# An antibody Fv against a Theionarchaea winged helix-turn-helix regulator

A histidine sits in a loop just past one of the target's helices, flanked by a serine and an aspartate, and both chains of the starting antibody Fv reach it. The target is a winged helix-turn-helix transcriptional regulator from unclassified Theionarchaea, possibly a single domain of it. All structures and binding outcomes here come from computation, not experiment.

Target: MKENQKDFLSVLGRSSTKKILEFLDSHDNVQLDNLTHFATSFTLKRLFQELMEFNLIKCHVQMDDEKKVWYELTEKGTKILHALRELERILRSSHTRVGE

Starting design: VH: QVQLQESGPGLVAPSQSLSITCTVSGFSRTSRGVNWVRQPPGKGLEWLGMIRKYGSTSYNSALKSRLSISKDNSKSQVFLKMNSLHTDDTARYYCARKIGPKFAYWGQGTTLTVSS VL: DIVLTQSPASLSASVGETVTITCRASGNIGKFLAWYQQKQGKSPQLLVYSASNLADGVPSRFSGSGSGTQYSLKINSLQPEDFGSYYCQHSLDPPFTFGGGTKLEIK

A model of the two together, with the target as the first chain:
């Protein structure tokens, strides 16, 4: 309940979330071990559970004997990522008016 | 078994437009992204751009104004279009699929010659 | 855009020698670097991904290493089939640029 009702914006604001969404956007069939340069395995597993709860990513399981689990952005995840990019573009704008 | 096959016009005059088709076949058909790479004769590989599962694109910065990548999921096809061709655009054009951090599947490539 | 500077541009070596090819990135690419071999008239073939992981079927005489901005491909005990061109490519974010290539020739 409370642990499962984590604030959406809080999850998006974590240091590695956008980097991981960017990677998922440009790469297919991503496995967790492809992402260990961004965060620890523990952090990745927790983050992915939360992203799936918000339907920003989805999981695929290889059928046979090999436990190949891979992830991709959902269409909603792609839209949220585009929104994050827009927010960052606005924040970085150098068009702020000077003084007068 | 995933296969990619490029098809294109072969020879095109300068200033005209190019359209090359990548046909994707096999087990995991059209739900994935496709990348385009070219190689001029005797020269290195140049990444041109990509289209993602949901249709968004990224392009080589130097070529962006002349490139357009689109797809038709119902035909399992991805299209590379390039305008205002120069003789410098003579190259072998490949489509490729990226699985995780690796370009694991490449087509055979199709040669485009831009000449009068 | 990340620029990959590959060295040397060409290299002559004998069968049985060990060679090293380098790839320097203009920015940190976090080990998201791949190496390809290309024989004349053929499509590129993946050798190494994520800096040090051998692709399936690649002989163990190939090895990749590096992090940050500095990467290398080492080929121990060269075989006749190893002669051809080699390219590095980064795979962190688009554009997924390639290095300029290294032509490995028999001496």
């Amino acid at each position: 309940m409370k642990e499962n009702q984590k604030d959406f914006l809080s999850v998006l604001g974590r240091s590695s979330t956008k980097k991981i969404l960017e990677f998922l956007d440009s790469h297919d069939n991503v496995q967790l071990d492809n992402l260990t340069h961004f965060a620890t395995s523990f952090t990745l597993k927790r983050l992915f559970q939360e992203l799936m709860e918000f339907n920003l990513i989805k999981c695929h399981v290889q059928m046979d004997d090999e436990k190949k689990v891979w992830y991709e952005l959902t269409e909603k995840g792609t839209k949220i990522l585009h929104a994050l990019r827009e927010l960052e573009r606005i924040l970085r704008s150098s068009h702020t008016r000077v003084g007068e | 078994q995933v296969q990619l096959q490029e098809s294109g016009p072969g020879l095109v005059a300068p200033s005209q437009s190019l359209s090359i088709t990548c046909t994707v076949s096999g087990f995991s058909r059209t739900s994935r992204g496709v990348n385009w790479v070219r190689q001029p004769p005797g020269k290195g590989l140049e990444w041109l751009g990509m289209i993602r599962k949901y249709g968004s694109t990224s392009y080589n910065s130097a070529l962006k104004s002349r490139l357009s990548i689109s797809k038709d999921n119902s035909k399992s096809q991805v299209f590379l279009k390039m305008n205002s061709l120069h003789t410098d655009d003579t190259a072998r054009y490949y489509c490729a699929r990226k699985i995780g951090p690796k370009f694991a599947y490449w087509g055979q490539g199709t040669t485009l010659t831009v000449s009068s | 855009d990340i620029v990959l500077t590959q060295s040397p541009a060409s290299l002559s070596a004998s069968v049985g020698e060990t060679v090293t090819i380098t790839c320097r990135a203009s920015g940190n690419i976090g080990k998201f670097l791949a190496w390809y071999q290309q024989k004349q008239g053929k499509s590129p073939q993946l050798l190494v991904y994520s800096a040090s992981n051998l692709a399936d079927g690649v002989p163990s005489r190939f090895s990749g290493s590096g992090s940050g901005t500095q990467y290398s491909l080492k080929i121990n005990s060269l075989q006749p089939e190893d002669f051809g061109s080699y390219y590095c490519q980064h795979s962190l974010d688009p554009p997924f640029t390639f290095g300029g290539g290294t032509k490995l020739e028999i001496k």

Numbering is sequential along each chain. Binder residues carry VH or VL, and unprefixed residues are the target's. Each trial makes one substitution in the running best.

## 1. VL G30→H

VL G30, in CDR-L1, only grazes H37. With histidine here, predicted affinity is neither clearly gained nor lost, and the starting design stays. The new ring rests against H37, but VL K31 lets go of that residue and other contacts drop away, so the gain is probably offset.

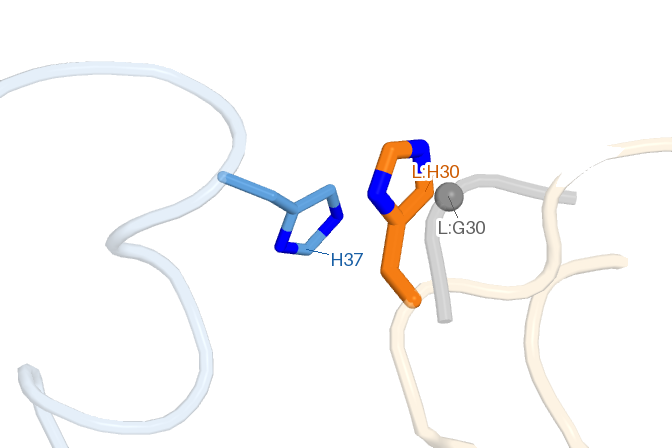
VL G30→H beside H37, with the old side chain gray, the new one orange and target residues blue. Here and below, any dashes link polar atoms that lie close in one sampled model; the text follows the consensus of the predictions, so the two can differ.

## 2. VH G100→F

VH G100, in CDR-H3, makes a backbone-to-backbone hydrogen bond with D28. In a word, the prediction for phenylalanine is better, and this becomes the running best. The backbone still bonds to D28, while the ring lies against F23, H27, V30 and N34. It likely covers surface that glycine leaves bare. VH R32 also gains a salt bridge to D28, and VH R52 a hydrogen bond to S26.

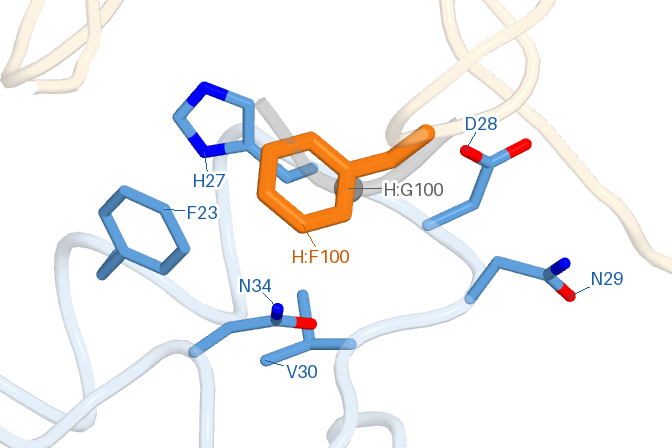
VH G100→F with F23, H27, D28, N29, V30 and N34.

## 3. VL F32→L

VL F32, in CDR-L1, rests on the helical residues F23, H37 and F38. The computed verdict on leucine is strongly detrimental, so phenylalanine stays. Leucine keeps only F23, and VL L92 loses F38 too. This aromatic patch seems to need a broad, flat ring to span it.

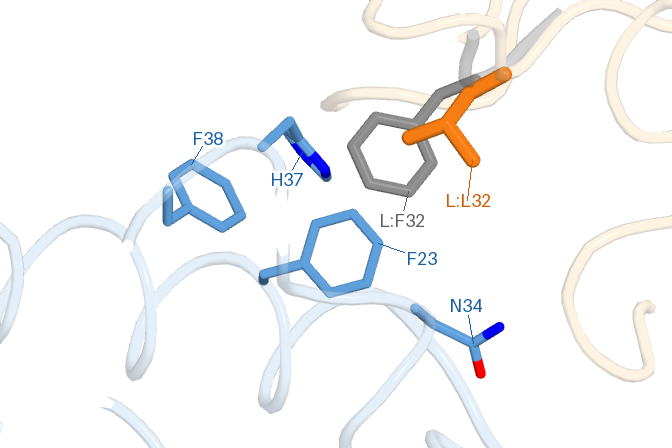
VL F32→L with F23, N34, H37 and F38.

## 4. VL L92→F

VL L92, in CDR-L3, sits against F38. With phenylalanine, predicted binding suffers, and the substitution is dropped. The residue gains a backbone hydrogen bond to H27, but neither it nor VL F32 now packs against F38. The larger ring may disturb the fit of its neighbour.

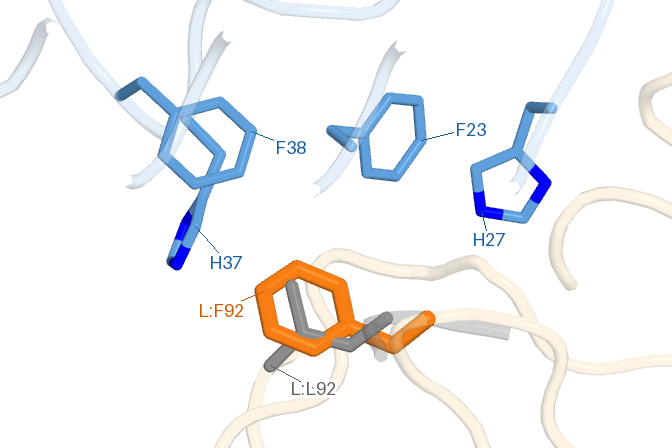
VL L92→F with F23, H27, H37 and F38.

## 5. VH P101→L

VH P101, in CDR-H3, has no lasting target contact in the running best. The leucine variant's modelled grip is tighter, and it is carried forward. Leucine settles against F23, H27 and N34, while VH F100 leaves F23 and H27 and picks up Q31. VH K98 also hydrogen-bonds to H27. The longer hydrophobic side chain probably fills the space by F23, letting the loop cover more of the target.

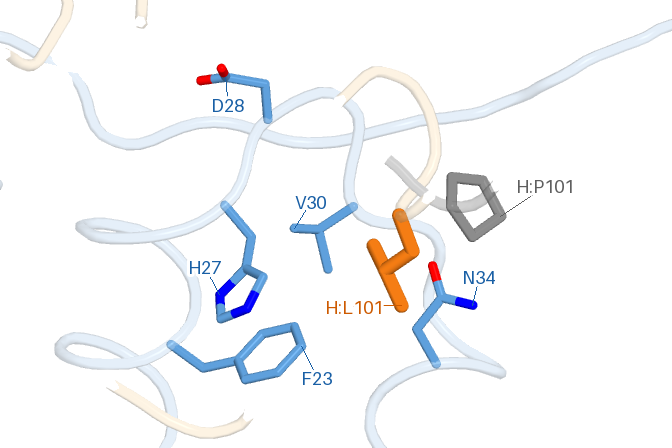
VH P101→L with F23, H27, D28, V30 and N34.

## 6. VL L92→A

VL L92 now only brushes F23, H27 and F38. As a result of the change to alanine, predicted affinity is lost, and leucine remains. Alanine still grazes F23 and H27 but not F38. So small a contact change explains little, though with both a larger and a smaller residue faring worse, leucine's size may suit the gap.

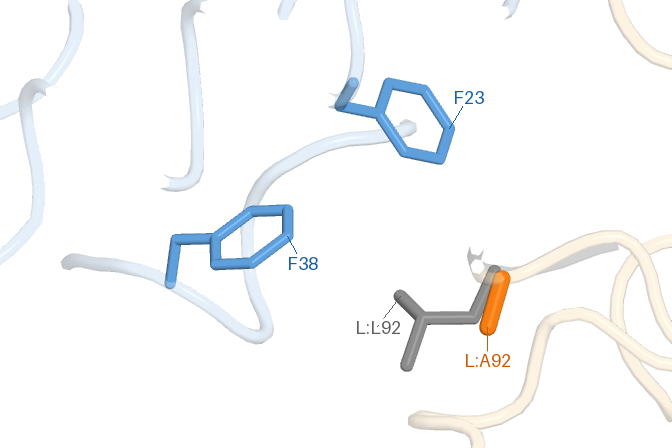
VL L92→A with F23 and F38.

## 7. VH F100→E

VH F100 now lies across N29, Q31, K68 and W70. Glutamate's computed outcome, in a word, is worse, and it is not kept. It forms a salt bridge with K68 and a backbone hydrogen bond with D28, and it retains N29, but Q31 and W70 are lost. The charge pair apparently cannot replace the ring's packing.

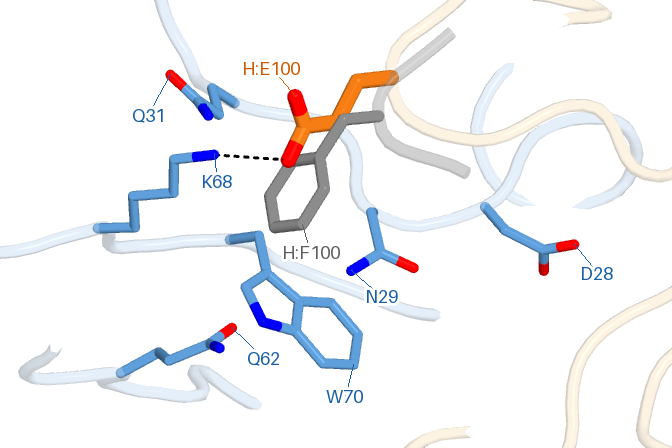
VH F100→E with D28, N29, Q31, Q62, K68 and W70.

## 8. VL F96→R

VL F96, in CDR-L3, leans on H27. The predicted verdict on arginine is severely detrimental, and the running best stands. Arginine turns to S26 and hydrogen-bonds to its backbone. H27 loses both this partner and VH K98, and VL D93 comes near the like-charged E22. Trading a ring for a charge beside H27 is the likely cost.

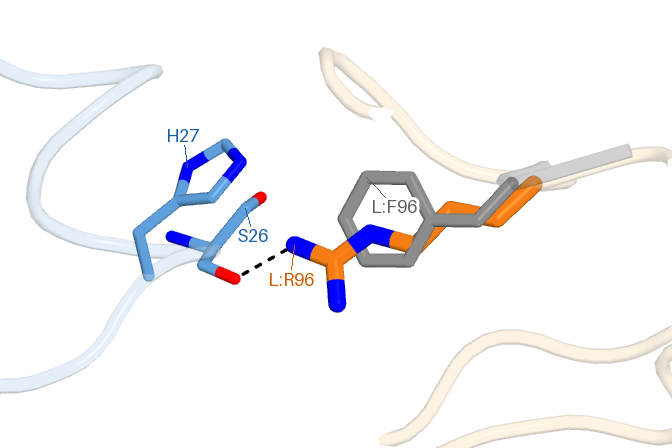
VL F96→R with S26 and H27.

## 9. VH F100→L

Leucine replaces the VH F100 ring that spans N29, Q31, K68 and W70. Modelled binding suffers badly, so phenylalanine is retained. Leucine gives up all those contacts and touches N34 instead, suggesting that hydrophobicity alone is not enough here.

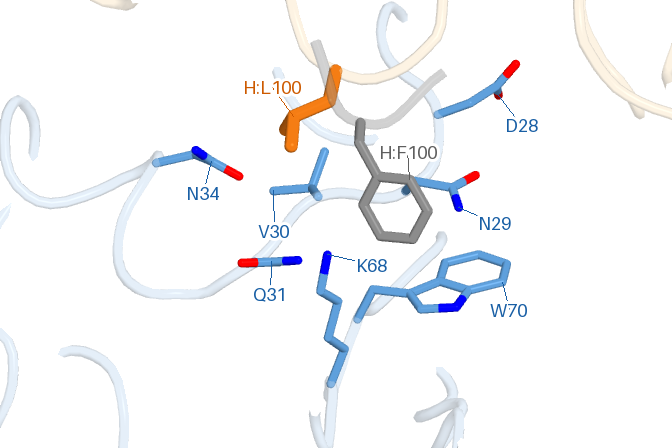
VH F100→L with D28, N29, V30, Q31, N34, K68 and W70.

## 10. VH F100→I

The same ring, on N29, Q31, K68 and W70, gives way to isoleucine. The predicted grip is far looser, and the substitution is discarded. Isoleucine keeps N29 and bonds to D28 through the backbone, but misses the rest. Like glutamate and leucine, it probably lacks the flat face that suits W70 and Q31.

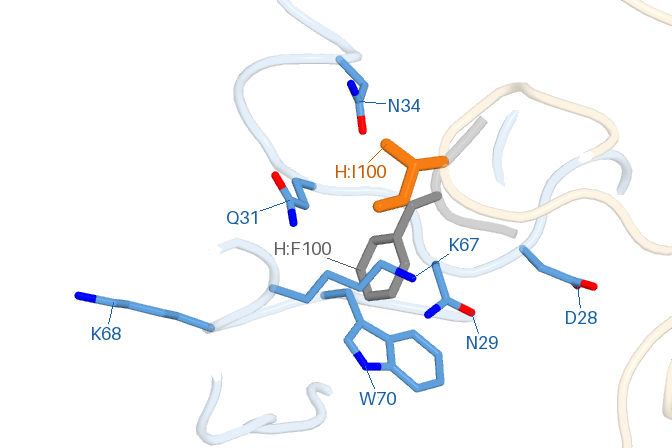
VH F100→I with D28, N29, Q31, N34, K67, K68 and W70.

## 11. VH T30→N

VH T30, in CDR-H1, just skims N29. With asparagine, computed affinity shows no real gain or loss, and threonine stays. Asparagine finds no stable partner, although VH R32 picks up N29. This position seems peripheral.

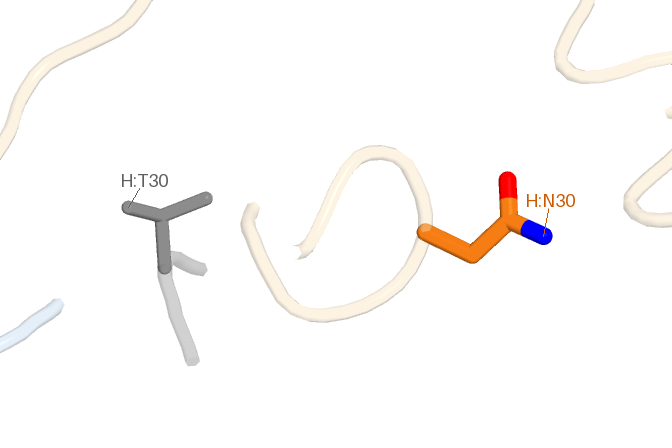
VH T30→N, with the old binder laid onto the new pose and no target residue near enough to draw.

## 12. VH G33→I

VH G33, in CDR-H1, has only a faint contact with D28. Summed up, isoleucine is predicted to be better, and it joins the running best. It nestles against S26, H27 and D28 and hydrogen-bonds to D28 through its backbone. VH F100 regains its own backbone bond to D28 and VH Y54 reaches T78, while VH K98 releases H27. Filling the space glycine leaves likely seats the target's loop more firmly.

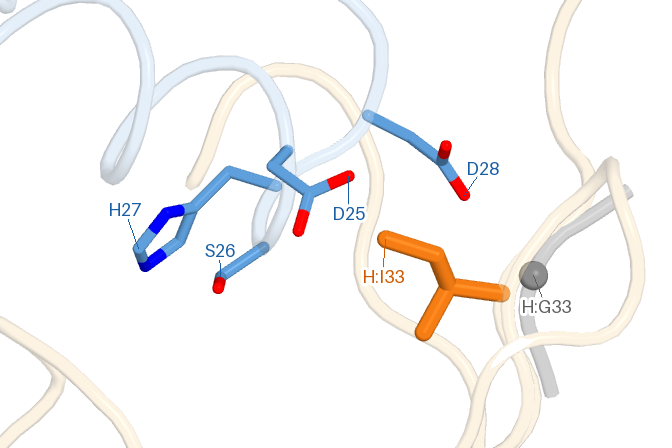
VH G33→I with D25, S26, H27 and D28.

## 13. VL S91→Y

VL S91, in CDR-L3, hydrogen-bonds to H27 through its backbone. The computed verdict on tyrosine is more or less inconsequential, so serine remains. Tyrosine keeps the bond and adds packing on H27, but VH F100 loses its backbone bond to D28. The changes may cancel.

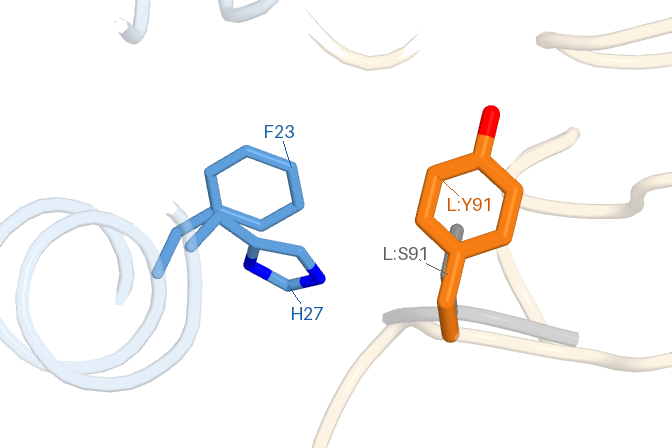
VL S91→Y with F23 and H27.

## 14. VH R52→H

VH R52, in CDR-H2, packs against D25, forms a salt bridge with it, and hydrogen-bonds to its backbone and to S26. It also lies near the like-charged R85. With histidine, expected binding suffers, and arginine stays. Histidine still touches D25 and bonds to the L24 and D25 backbone, but the salt bridge and S26 bond are gone. These seem to matter more than any repulsion from R85.

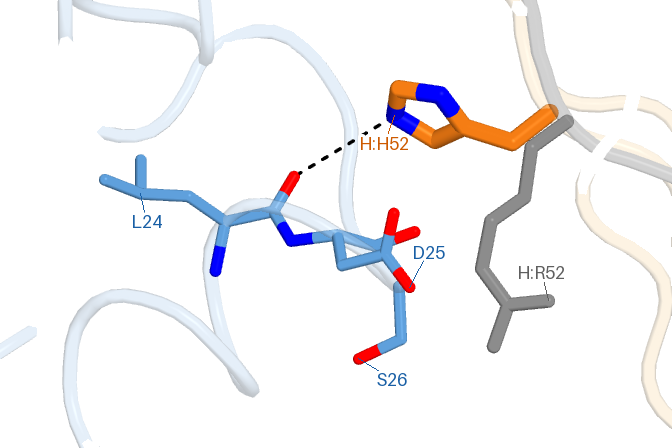
VH R52→H with L24, D25 and S26.

## 15. VH K53→Q

VH K53, in CDR-H2, forms a salt bridge with the strand residue E72, close to the positive K58. The glutamine variant's modelled grip is about as tight as before, and lysine is kept. Glutamine hardly reaches E72. Removing attraction and repulsion together plausibly leaves little net change.

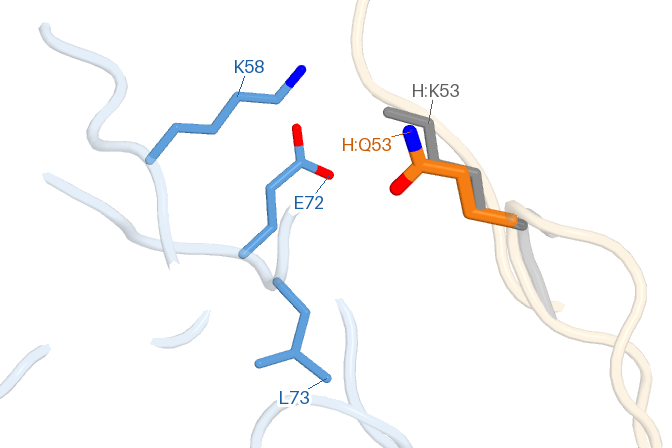
VH K53→Q with K58, E72 and L73.

## 16. VH R52→Y

Tyrosine replaces VH R52, the salt-bridge partner of D25 and hydrogen-bond partner of S26. Predicted affinity falls as a result, and arginine remains. The ring lies against both residues without bonding to either. As with histidine, packing appears not to make up for the missing charge and bond to S26.

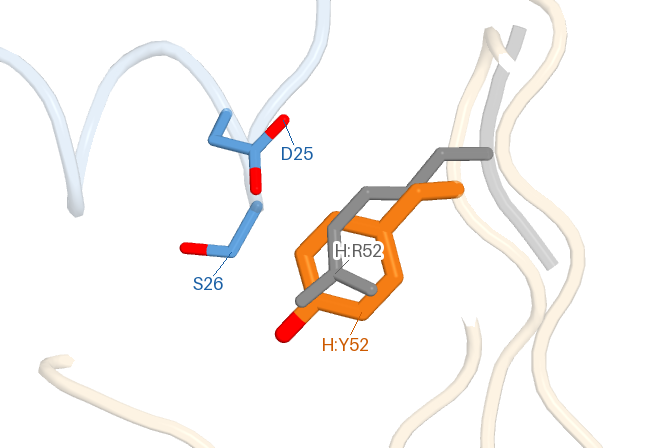
VH R52→Y with D25 and S26.

## The best design

The best design carries VH G33→I, VH G100→F and VH P101→L, with VL unchanged. Its predicted binding is far better than that of the start, and the interface is modelled with confidence.

Final design: VH: QVQLQESGPGLVAPSQSLSITCTVSGFSRTSRIVNWVRQPPGKGLEWLGMIRKYGSTSYNSALKSRLSISKDNSKSQVFLKMNSLHTDDTARYYCARKIFLKFAYWGQGTTLTVSS VL: DIVLTQSPASLSASVGETVTITCRASGNIGKFLAWYQQKQGKSPQLLVYSASNLADGVPSRFSGSGSGTQYSLKINSLQPEDFGSYYCQHSLDPPFTFGGGTKLEIK

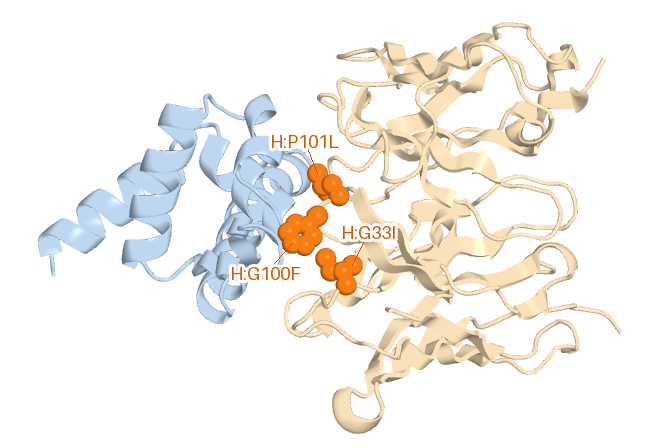
The final complex, with the target pale blue, the binder pale orange and side chains that differ from the start as orange spheres.

## What the target wants

The predictions favor enclosing the stretch from S26 to D28 with hydrophobic side chains while keeping backbone hydrogen bonds to H27 and D28. Isoleucine at VH 33, leucine at VH 101 and phenylalanine at VL 96 surround H27. On either side, they favor aromatic rings: VH F100 over N29, Q31, K68 and W70, and VL F32 over F23, H37 and F38, with a medium-sized leucine at VL 92. D25 is best served by arginine at VH 52.

The predictions argue against aliphatic residues in place of the rings at VH 100 and VL 32, glutamate at VH 100, arginine at VL 96, and a ring in place of VH R52. The substitutions tried at VH 30, VH 53, VL 30 and VL 91 make little computed difference.